# Nanobody substitutions against a J domain-containing protein

The target was a J domain-containing protein from Actinomycetota: MKDYYEILEVHHDASPEVIEKAYKTLSFKHHPDRQPPDQRNRATKKMQDLNEAYRVLSDPILRRVHGEQRSGTERALRMLLIFWEDGLLGLAKFWLKG

The starting nanobody, numbered sequentially along its chain, was: QVQLQESGGGLVQAGGSLRLSCATSTHISSLNAMAWFRQAPGKEREFVAVLLLRGGPTDYANSVKNRFTISRDNAKNTVYLQMNSLKPEDTAVYYCAAYKIYYSGGGLIVIRNWGQGTQVTVSS

Backbone model:
């Protein structure tokens, strides 16, 4: 799952104004028309990621949904780390404690 | 695709209460979020409340916190906005919105549907 805050290079608590400024700055820097022909495909993909990040983080509903998806991913990653360290017994302890 | 129908608007005196309903044509458990927005004359549509349907807290605009409550009835596929202690500043057309979000073809797809709106008028 993409981390849109990382894509825009902003803090998770960033204000809407900071998010907008970051988007405008990065969009200008990475615009495909400003790149050599051999880098335009990579710049297009970067620009697509920037546009998607801004679309999500500039919408109050989408930003909140993204925050809940990240929290679920963090919990799943924590469970995987417990499994790698303690095996199945570690996962059972985690699930029993809630 | 998802059809939304708001109801429950009307004229109410300041300090009064109204309950808005937003009925959907689909199971609300299949959606990511449902939200209320409002638009006063000459102003942009603004966020009011959100219910995260896949888990997470409800949230509210600061101007309506502690006065408005968003809730759901899964059996009726309906989301509600209970509005208490209404003020003349709450006068607006209230819109329900439904959000479905998923990835397809390597990109993010957001499907957002709006209702038709319901008028709330708060007299002093």
């Amino acid at each position: 799952m993409k981390d849109y805050y990382e894509i825009l290079e902003v803090h998770h608590d960033a204000s809407p104004e900071v998010i907008e400024k970051a988007y405008k700055t990065l969009s200008f820097k990475h615009h495909p028309d400003r790149q050599p022909p051999d880098q335009r495909n990579r710049a297009t993909k970067k620009m697509q990621d920037l546009n998607e990040a801004y679309r999500v983080l500039s919408d109050p509903i989408l930003r909140r949904v993204h925050g809940e998806q990240r929290s679920g991913t963090e919990r799943a990653l924590r469970m995987l780390l417990i499994f790698w360290e303690d095996g199945l017994l570690g996962l059972a302890k985690f699930w029993l404690k809630g | 695709q998802v059809q939304l129908q708001e109801s429950g608007g009307g004229l109410v005196q300041a300090g009064g209460s109204l309950r808005l309903s937003c009925a959907t044509s689909t199971h609300i458990s299949s959606l990511n979020a449902m939200a209320w927005f409002r638009q006063a004359p000459g102003k942009e549509r603004e966020f009011v409340a959100v219910l995260l349907l896949r888990g997470g807290p409800t949230d509210y605009a600061n101007s309506v916190k502690n006065r408005f409550t968003i809730s759901r009835d899964n059996a009726k596929n309906t989301v509600y906005l209970q509005m208490n202690s209404l003020k003349p500043e709450d006068t607006a057309v209230y819109y329900c919105a439904a959000y479905k979000i998923y990835y397809s073809g390597g990109g993010l797809i957001v499907i957002r549907n709006w209702g038709q709106g319901t008028q709330v008028t708060v007299s002093s």

All structures and binding outcomes here were computed, not measured.

## Trial 1: Y103->D/G106->P/L108->N/V110->P

In the binder's CDR3, Y103 hydrogen-bonded to target Y4, L108 contacted target E52, and V110 lay against target R55 and L62; G106 had no consistent partner. Under these substitutions, predicted affinity went down. No reliable pose emerged, perhaps because two prolines constrained the loop. The starting sequence remained the working design.

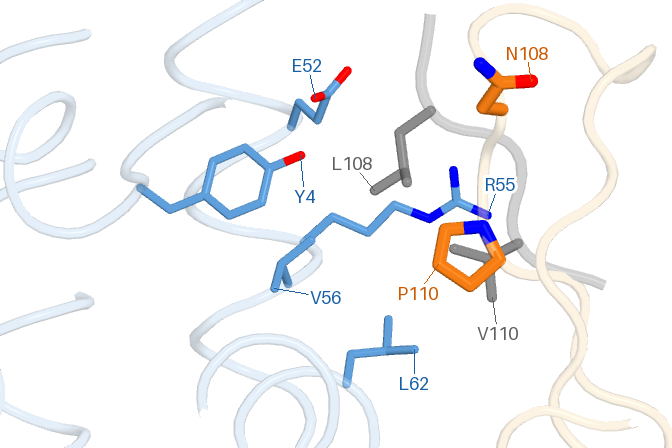
L108->N/V110->P is shown near target E52, R55 and L62, with old side chains gray, new ones orange and target residues blue. These views use one predicted model apiece and draw its polar contacts as dashes; the discussion ignores those that don't recur across predictions.

## Trial 2: G56->T/P57->V/Y99->F

G56 and P57 in CDR2 grazed target E68, while Y99 in CDR3 rested on target I61 and L62. Modelled binding deteriorated versus the working design. The pose was uncertain; altered CDR2 geometry or the missing tyrosine hydroxyl could have been responsible.

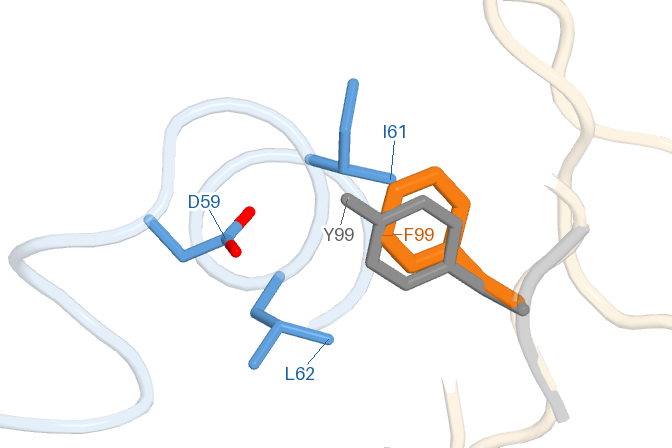
Y99->F is shown with target D59, I61 and L62.

## Trial 3: G55->Y/D59->P/G107->S

Binder D59 in CDR2 formed a salt bridge with target R64, while G55 and G107 brushed target E68 and E52, respectively. Carrying these substitutions, the binder formed a weaker predicted interaction than the working design. It could not be placed reliably, possibly because proline cannot pair with arginine's charge.

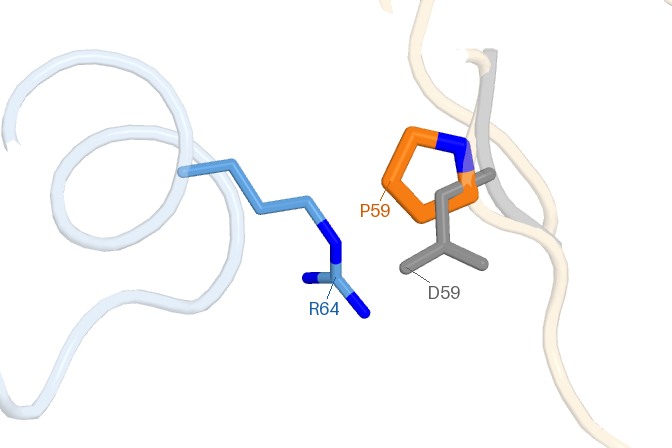
Binder D59->P appears beside target R64.

## Trial 4: N32->I/G56->Q/D59->N/Y99->L

N32 in CDR1 skimmed target V65 and Q69, and G56 grazed target E68. Binder D59 and Y99 held target R64 and the I61–L62 patch, respectively. Against the working design, this set was predicted to give a poorer binder. Its contacts were unresolved, though losing a charge and an aromatic ring plausibly contributed.

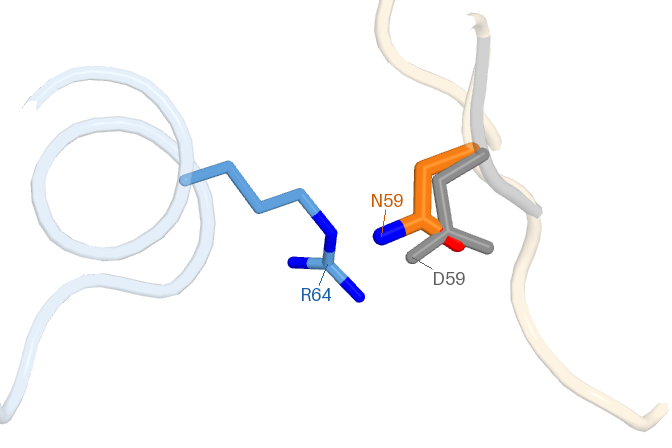
Binder D59->N appears beside target R64.

## Trial 5: V50->E/G55->Q/P57->H/Y99->V

V50 in CDR2 and Y99 both touched target I61, while G55 and P57 brushed target E68. With these substitutions, computed affinity fell. No dependable pose resulted; burying glutamate against isoleucine may have been costly.

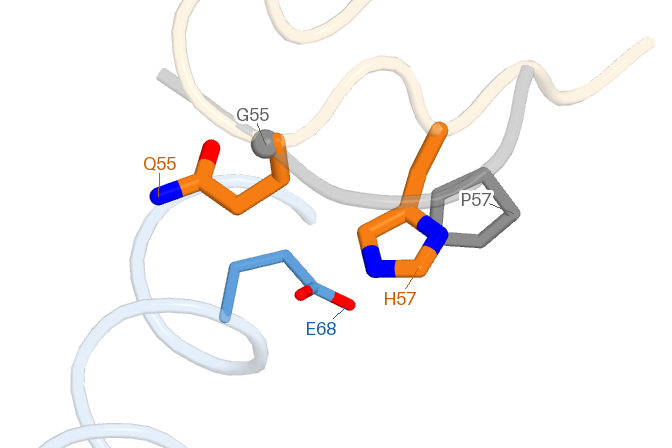
G55->Q/P57->H is drawn with target E68.

## Trial 6: V50->E/G107->H/V110->Y

V50 met target I61, G107 grazed target E52, and V110 touched target R55 and L62. Predicted binding declined relative to the working design. Placement was uncertain, with the charge at 50 and added CDR3 bulk both possible causes.

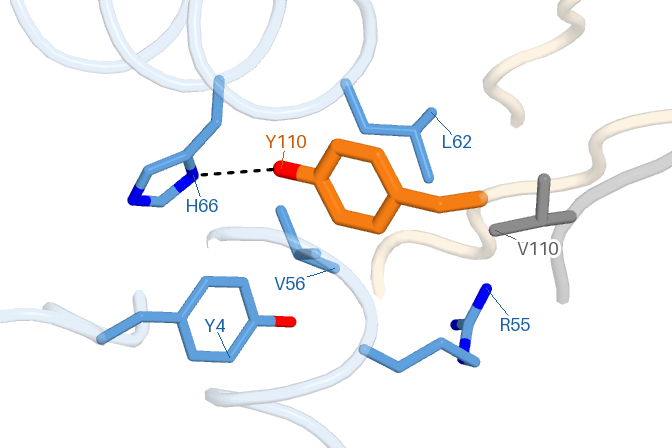
V110->Y is shown among target Y4, R55, V56, L62 and H66.

## Trial 7: L52->A/Y99->D/G106->E

L52 in CDR2 lay against target R64, V65 and E68, and Y99 against target I61 and L62; G106 lacked a regular partner. The variant's modelled interaction was weaker than the working design's. It had no clear pose, perhaps because two large packing side chains were gone.

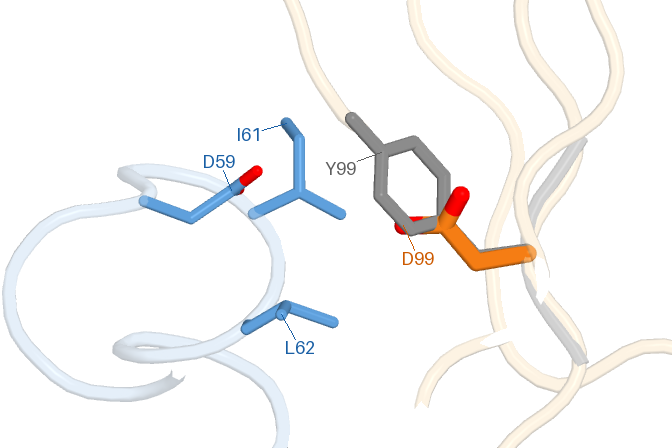
Y99->D appears with target D59, I61 and L62.

## Trial 8: V50->Q/G55->R/Y99->V

V50 and Y99 shared target I61, and G55 lightly touched target E68. These substitutions were expected to leave a poorer binder than the working design. New contacts were uncertain, but polar glutamine and short valine probably covered this hydrophobic patch less well.

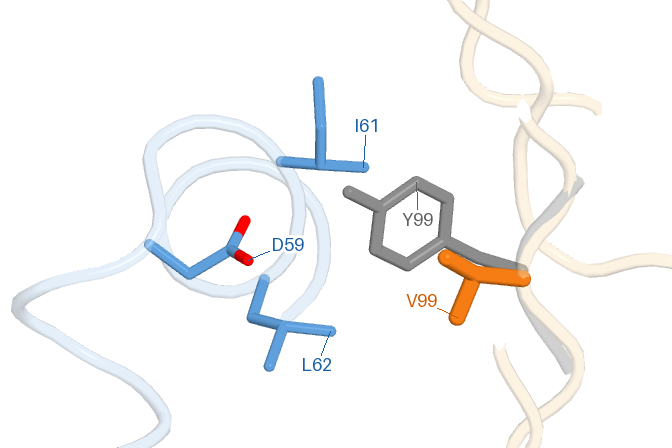
Y99->V appears with target D59, I61 and L62.

## Trial 9: R54->K/Y103->I/V110->A

R54 in CDR2 had no persistent contact, Y103 hydrogen-bonded to target Y4, and V110 touched target R55 and L62. Under these substitutions, predicted affinity went up, and the variant became the working design.

I103 now met target Q69, A110 retained target L62, and K54 remained unengaged. Elsewhere, Y99 gained packing and a hydrogen bond with target D59, and framework F37 reached target P60. L52 stopped packing against target V65, as did L108 against target E52. Smaller side chains may have let CDR3 settle more favorably, though no substitution was tested alone.

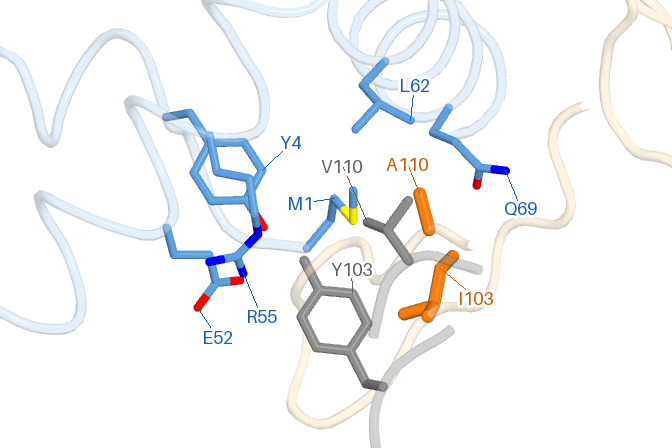
Y103->I/V110->A is shown with target Y4, R55, L62 and Q69.

## Trial 10: G55->D/P57->Y/G107->S

P57 now rested on target E68, G107 skimmed target K2, Y4 and E52, and G55 had no stable partner. Computed binding deteriorated sharply versus the working design. Without a reliable pose, the contacts offered no explanation.

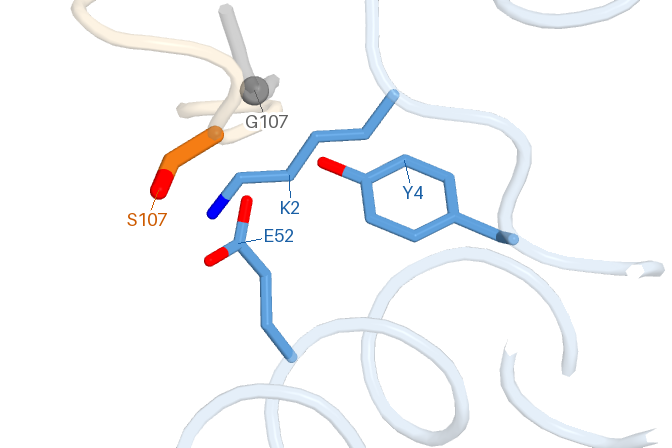
G107->S is drawn near target K2, Y4 and E52.

## Trial 11: A35->D/P57->D/Y99->L/L108->V

A35 in CDR1 touched target I61, P57 met target E68, and Y99 hydrogen-bonded to target D59. L108 contacted target V56 and H66, its backbone bonding to target Y4. Carrying this set, the binder formed a far weaker predicted interaction. Its placement was unresolved; aspartates plausibly suited neither the target's hydrophobic I61 nor its acidic E68.

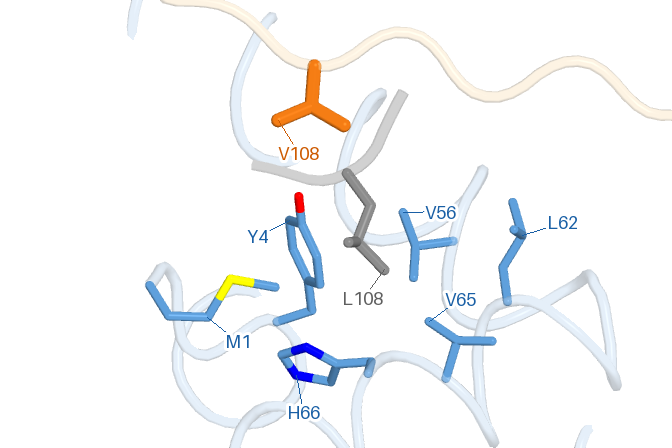
L108->V is shown with target Y4, V56 and H66.

## Trial 12: G56->T/Y99->K/R112->T

G56 grazed target E68. Y99 and R112, both in CDR3, held target D59 through a hydrogen bond and a salt bridge, respectively. Against the working design, the variant was predicted to be a much poorer binder. No trustworthy pose formed, possibly because both partners of that aspartate changed together.

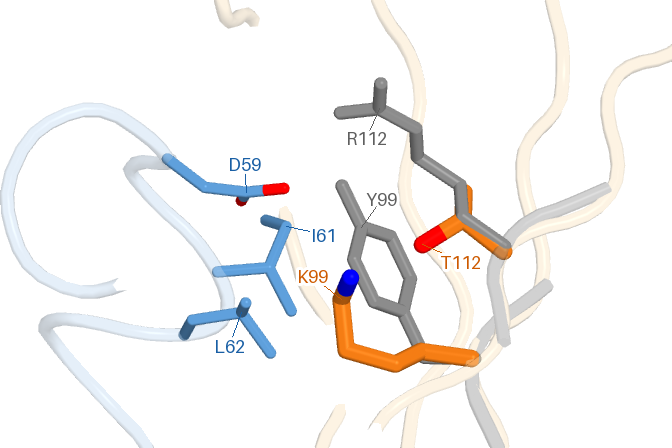
Y99->K/R112->T appears with target D59, I61 and L62.

## Trial 13: D59->Y/Y99->F/L108->S

Binder D59 paired with target R64, Y99 bonded to target D59, and L108 lay against target V56 and H66. Under these substitutions, modelled affinity dropped steeply. The pose was uncertain, and the losses of a charge, a hydroxyl and hydrophobic bulk may have added up.

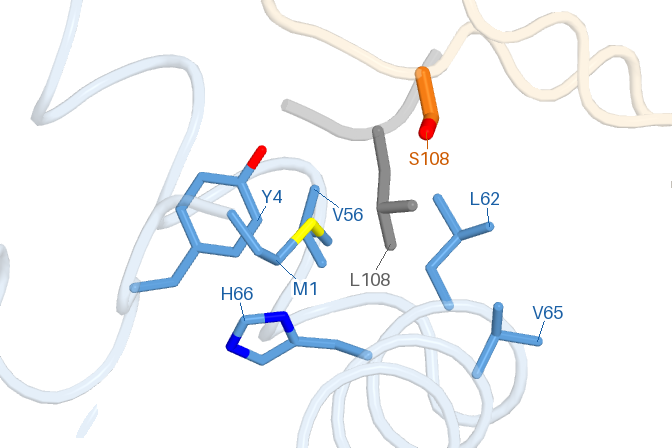
L108->S is shown with target Y4, V56 and H66.

## Trial 14: A35->L/Y99->R/G106->S/R112->Y

A35 touched target I61, Y99 and R112 held target D59, and G106 shared a backbone hydrogen bond with target K2. Predicted binding fell far below that of the working design. New contacts could not be assigned; crowding at 35 or a disrupted grip on target D59 could explain the drop.

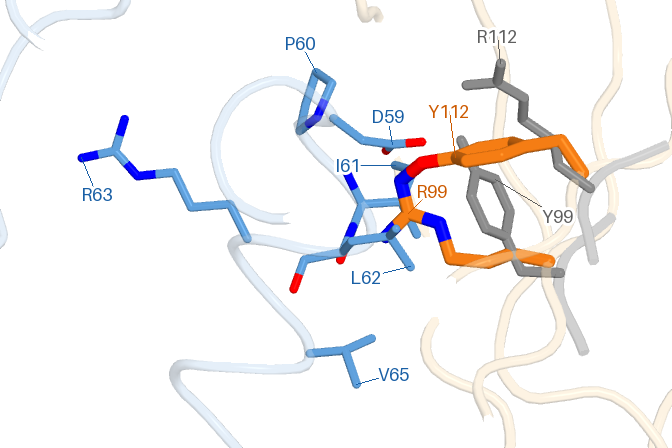
Y99->R/R112->Y is drawn with target D59, I61 and L62.

## Trial 15: L52->W/G107->S/R112->K

L52 rested on target E68, G107 brushed target K2, Y4 and E52, and R112 paired with target D59. Carrying these substitutions, the binder formed a stronger computed interaction and became the working design.

The pose shifted, with W52 spanning target I61, R64, V65 and M79. S107 hydrogen-bonded to target K2 and E52, and K112 preserved the salt bridge. L108 gained target L62, while binder D59 lost its packing against target R64. Tryptophan's broad ring and serine's hydroxyl may both have helped, although G107->S had not been enough in trial 10.

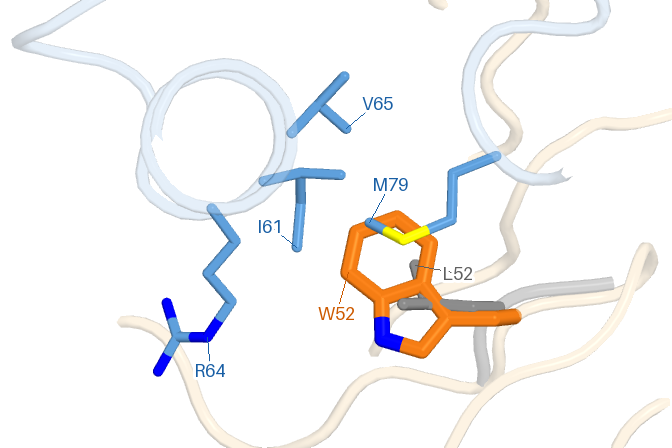
L52->W is shown among target I61, R64, V65 and M79.

## Trial 16: S29->D/A35->Y/G55->Q/Y102->F

A35 sat against target I61 and G55 grazed target M79; S29 in CDR1 and Y102 in CDR3 lacked consistent contacts. This set was predicted to leave a far poorer binder than the working design. No reliable pose emerged, perhaps because tyrosine overfilled alanine's space.

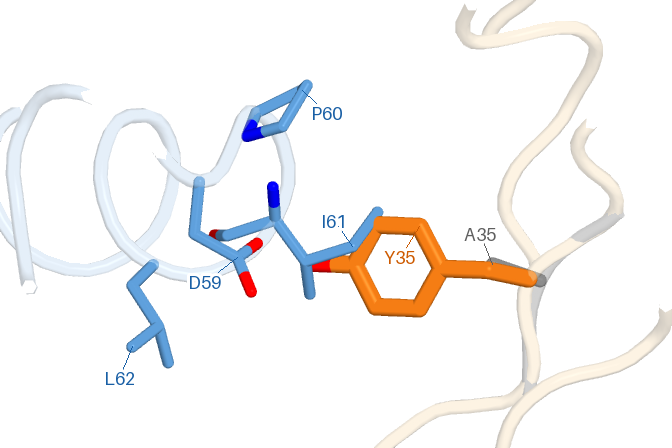
A35->Y appears with target D59, P60, I61 and L62.

## Trial 17: N32->D/G55->D/I109->H/I111->M

N32 lightly touched target L80 and L81, and G55 grazed target M79. In CDR3, I109 brushed target R55 and I111 had no regular partner. Under these substitutions, predicted affinity rose, and all four entered the working design.

The pose shifted again. D55 formed a salt bridge with target R75, and D32 met target F83, despite lying near the like-charged target D86. H109 and M111 made little or no contact. K100 paired with target D86, Y102 leaned on that same residue, and I103 gained a backbone hydrogen bond with target F83. F37, W52 and Y99 lost packing against target I61, R64 and L62, respectively.

The new contacts toward the target's C-terminus probably outweighed those losses. G55->D had also appeared in trial 10, so any benefit likely depended on the pose or accompanying substitutions.

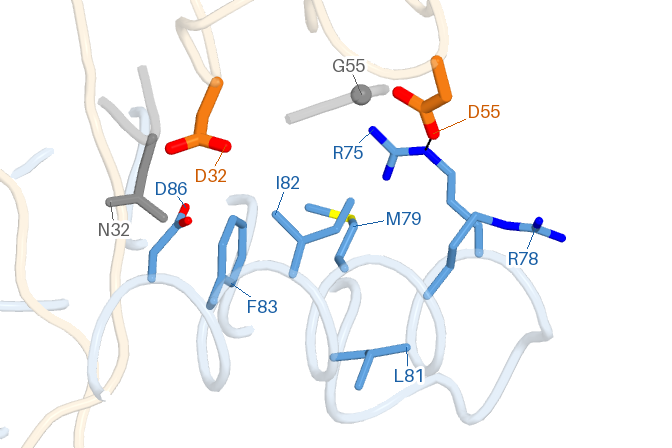
N32->D/G55->D is shown with target R75, M79, F83 and D86.

## Trial 18: Y99->P/K100->L/I103->V

Y99 engaged target D59 and I61, K100 paired with target D86, and I103 nestled against target L80, F83 and W84. Modelled binding deteriorated greatly versus the working design, which was kept. The pose was unresolved, plausibly reflecting the combined loss of a hydroxyl, a charge and packing surface.

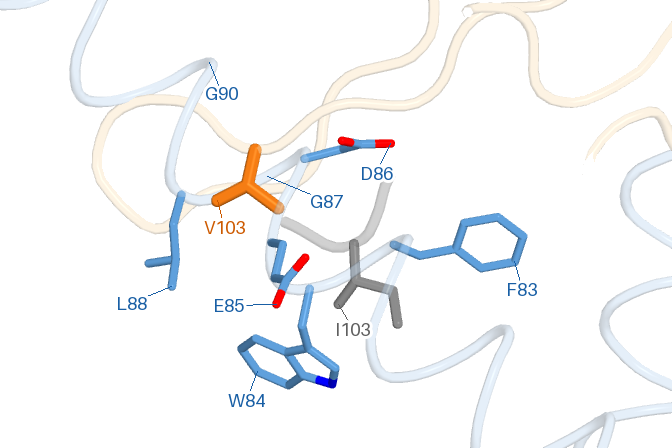
I103->V is drawn near target F83, W84 and D86.

## The final design and what the predictions favored

The best design came from trial 17, retained the substitutions of trials 9 and 15, and was predicted to bind far better than the start: QVQLQESGGGLVQAGGSLRLSCATSTHISSLDAMAWFRQAPGKEREFVAVLWLKDGPTDYANSVKNRFTISRDNAKNTVYLQMNSLKPEDTAVYYCAAYKIYISGGSLHAMKNWGQGTQVTVSS

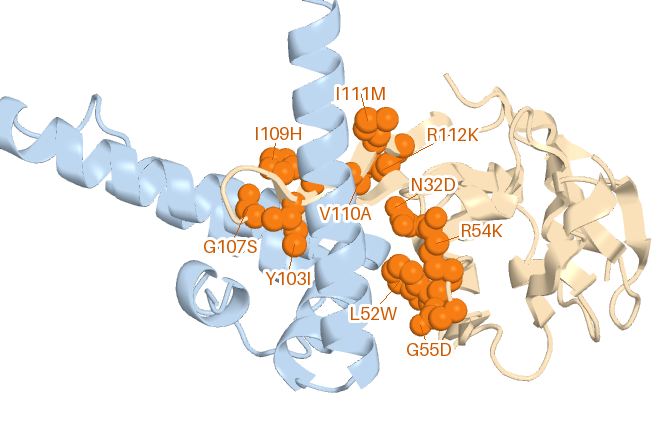
The whole complex is shown with the target pale blue, the binder pale orange and side chains differing from the start as orange spheres.

In this confidently modelled interface, the predictions favored hydrophobic cover for the target's helical P60, I61, L62 and V65. The binder supplied it through small A35 and A110, aliphatic V50, I101 and L108, and aromatic F37, F47, W52 and Y99. A second hydrophobic patch, target L80, F83 and W84, suited binder I103.

Around these patches, the predictions favored complementary charges: acidic binder D55 and D59 opposite target R75 and R64, and basic binder K100 and K112 opposite target D86 and D59. Hydroxyl-bearing Y99 and S107 added hydrogen bonds to target D59 and R55.

The changes to avoid were replacing binder Y99 or D59, putting bulk or charge at 35, making 50 polar, and introducing prolines into the contact loops. Every variant carrying one of these was predicted to bind worse, although each came with other substitutions, so the individual costs remained inferences.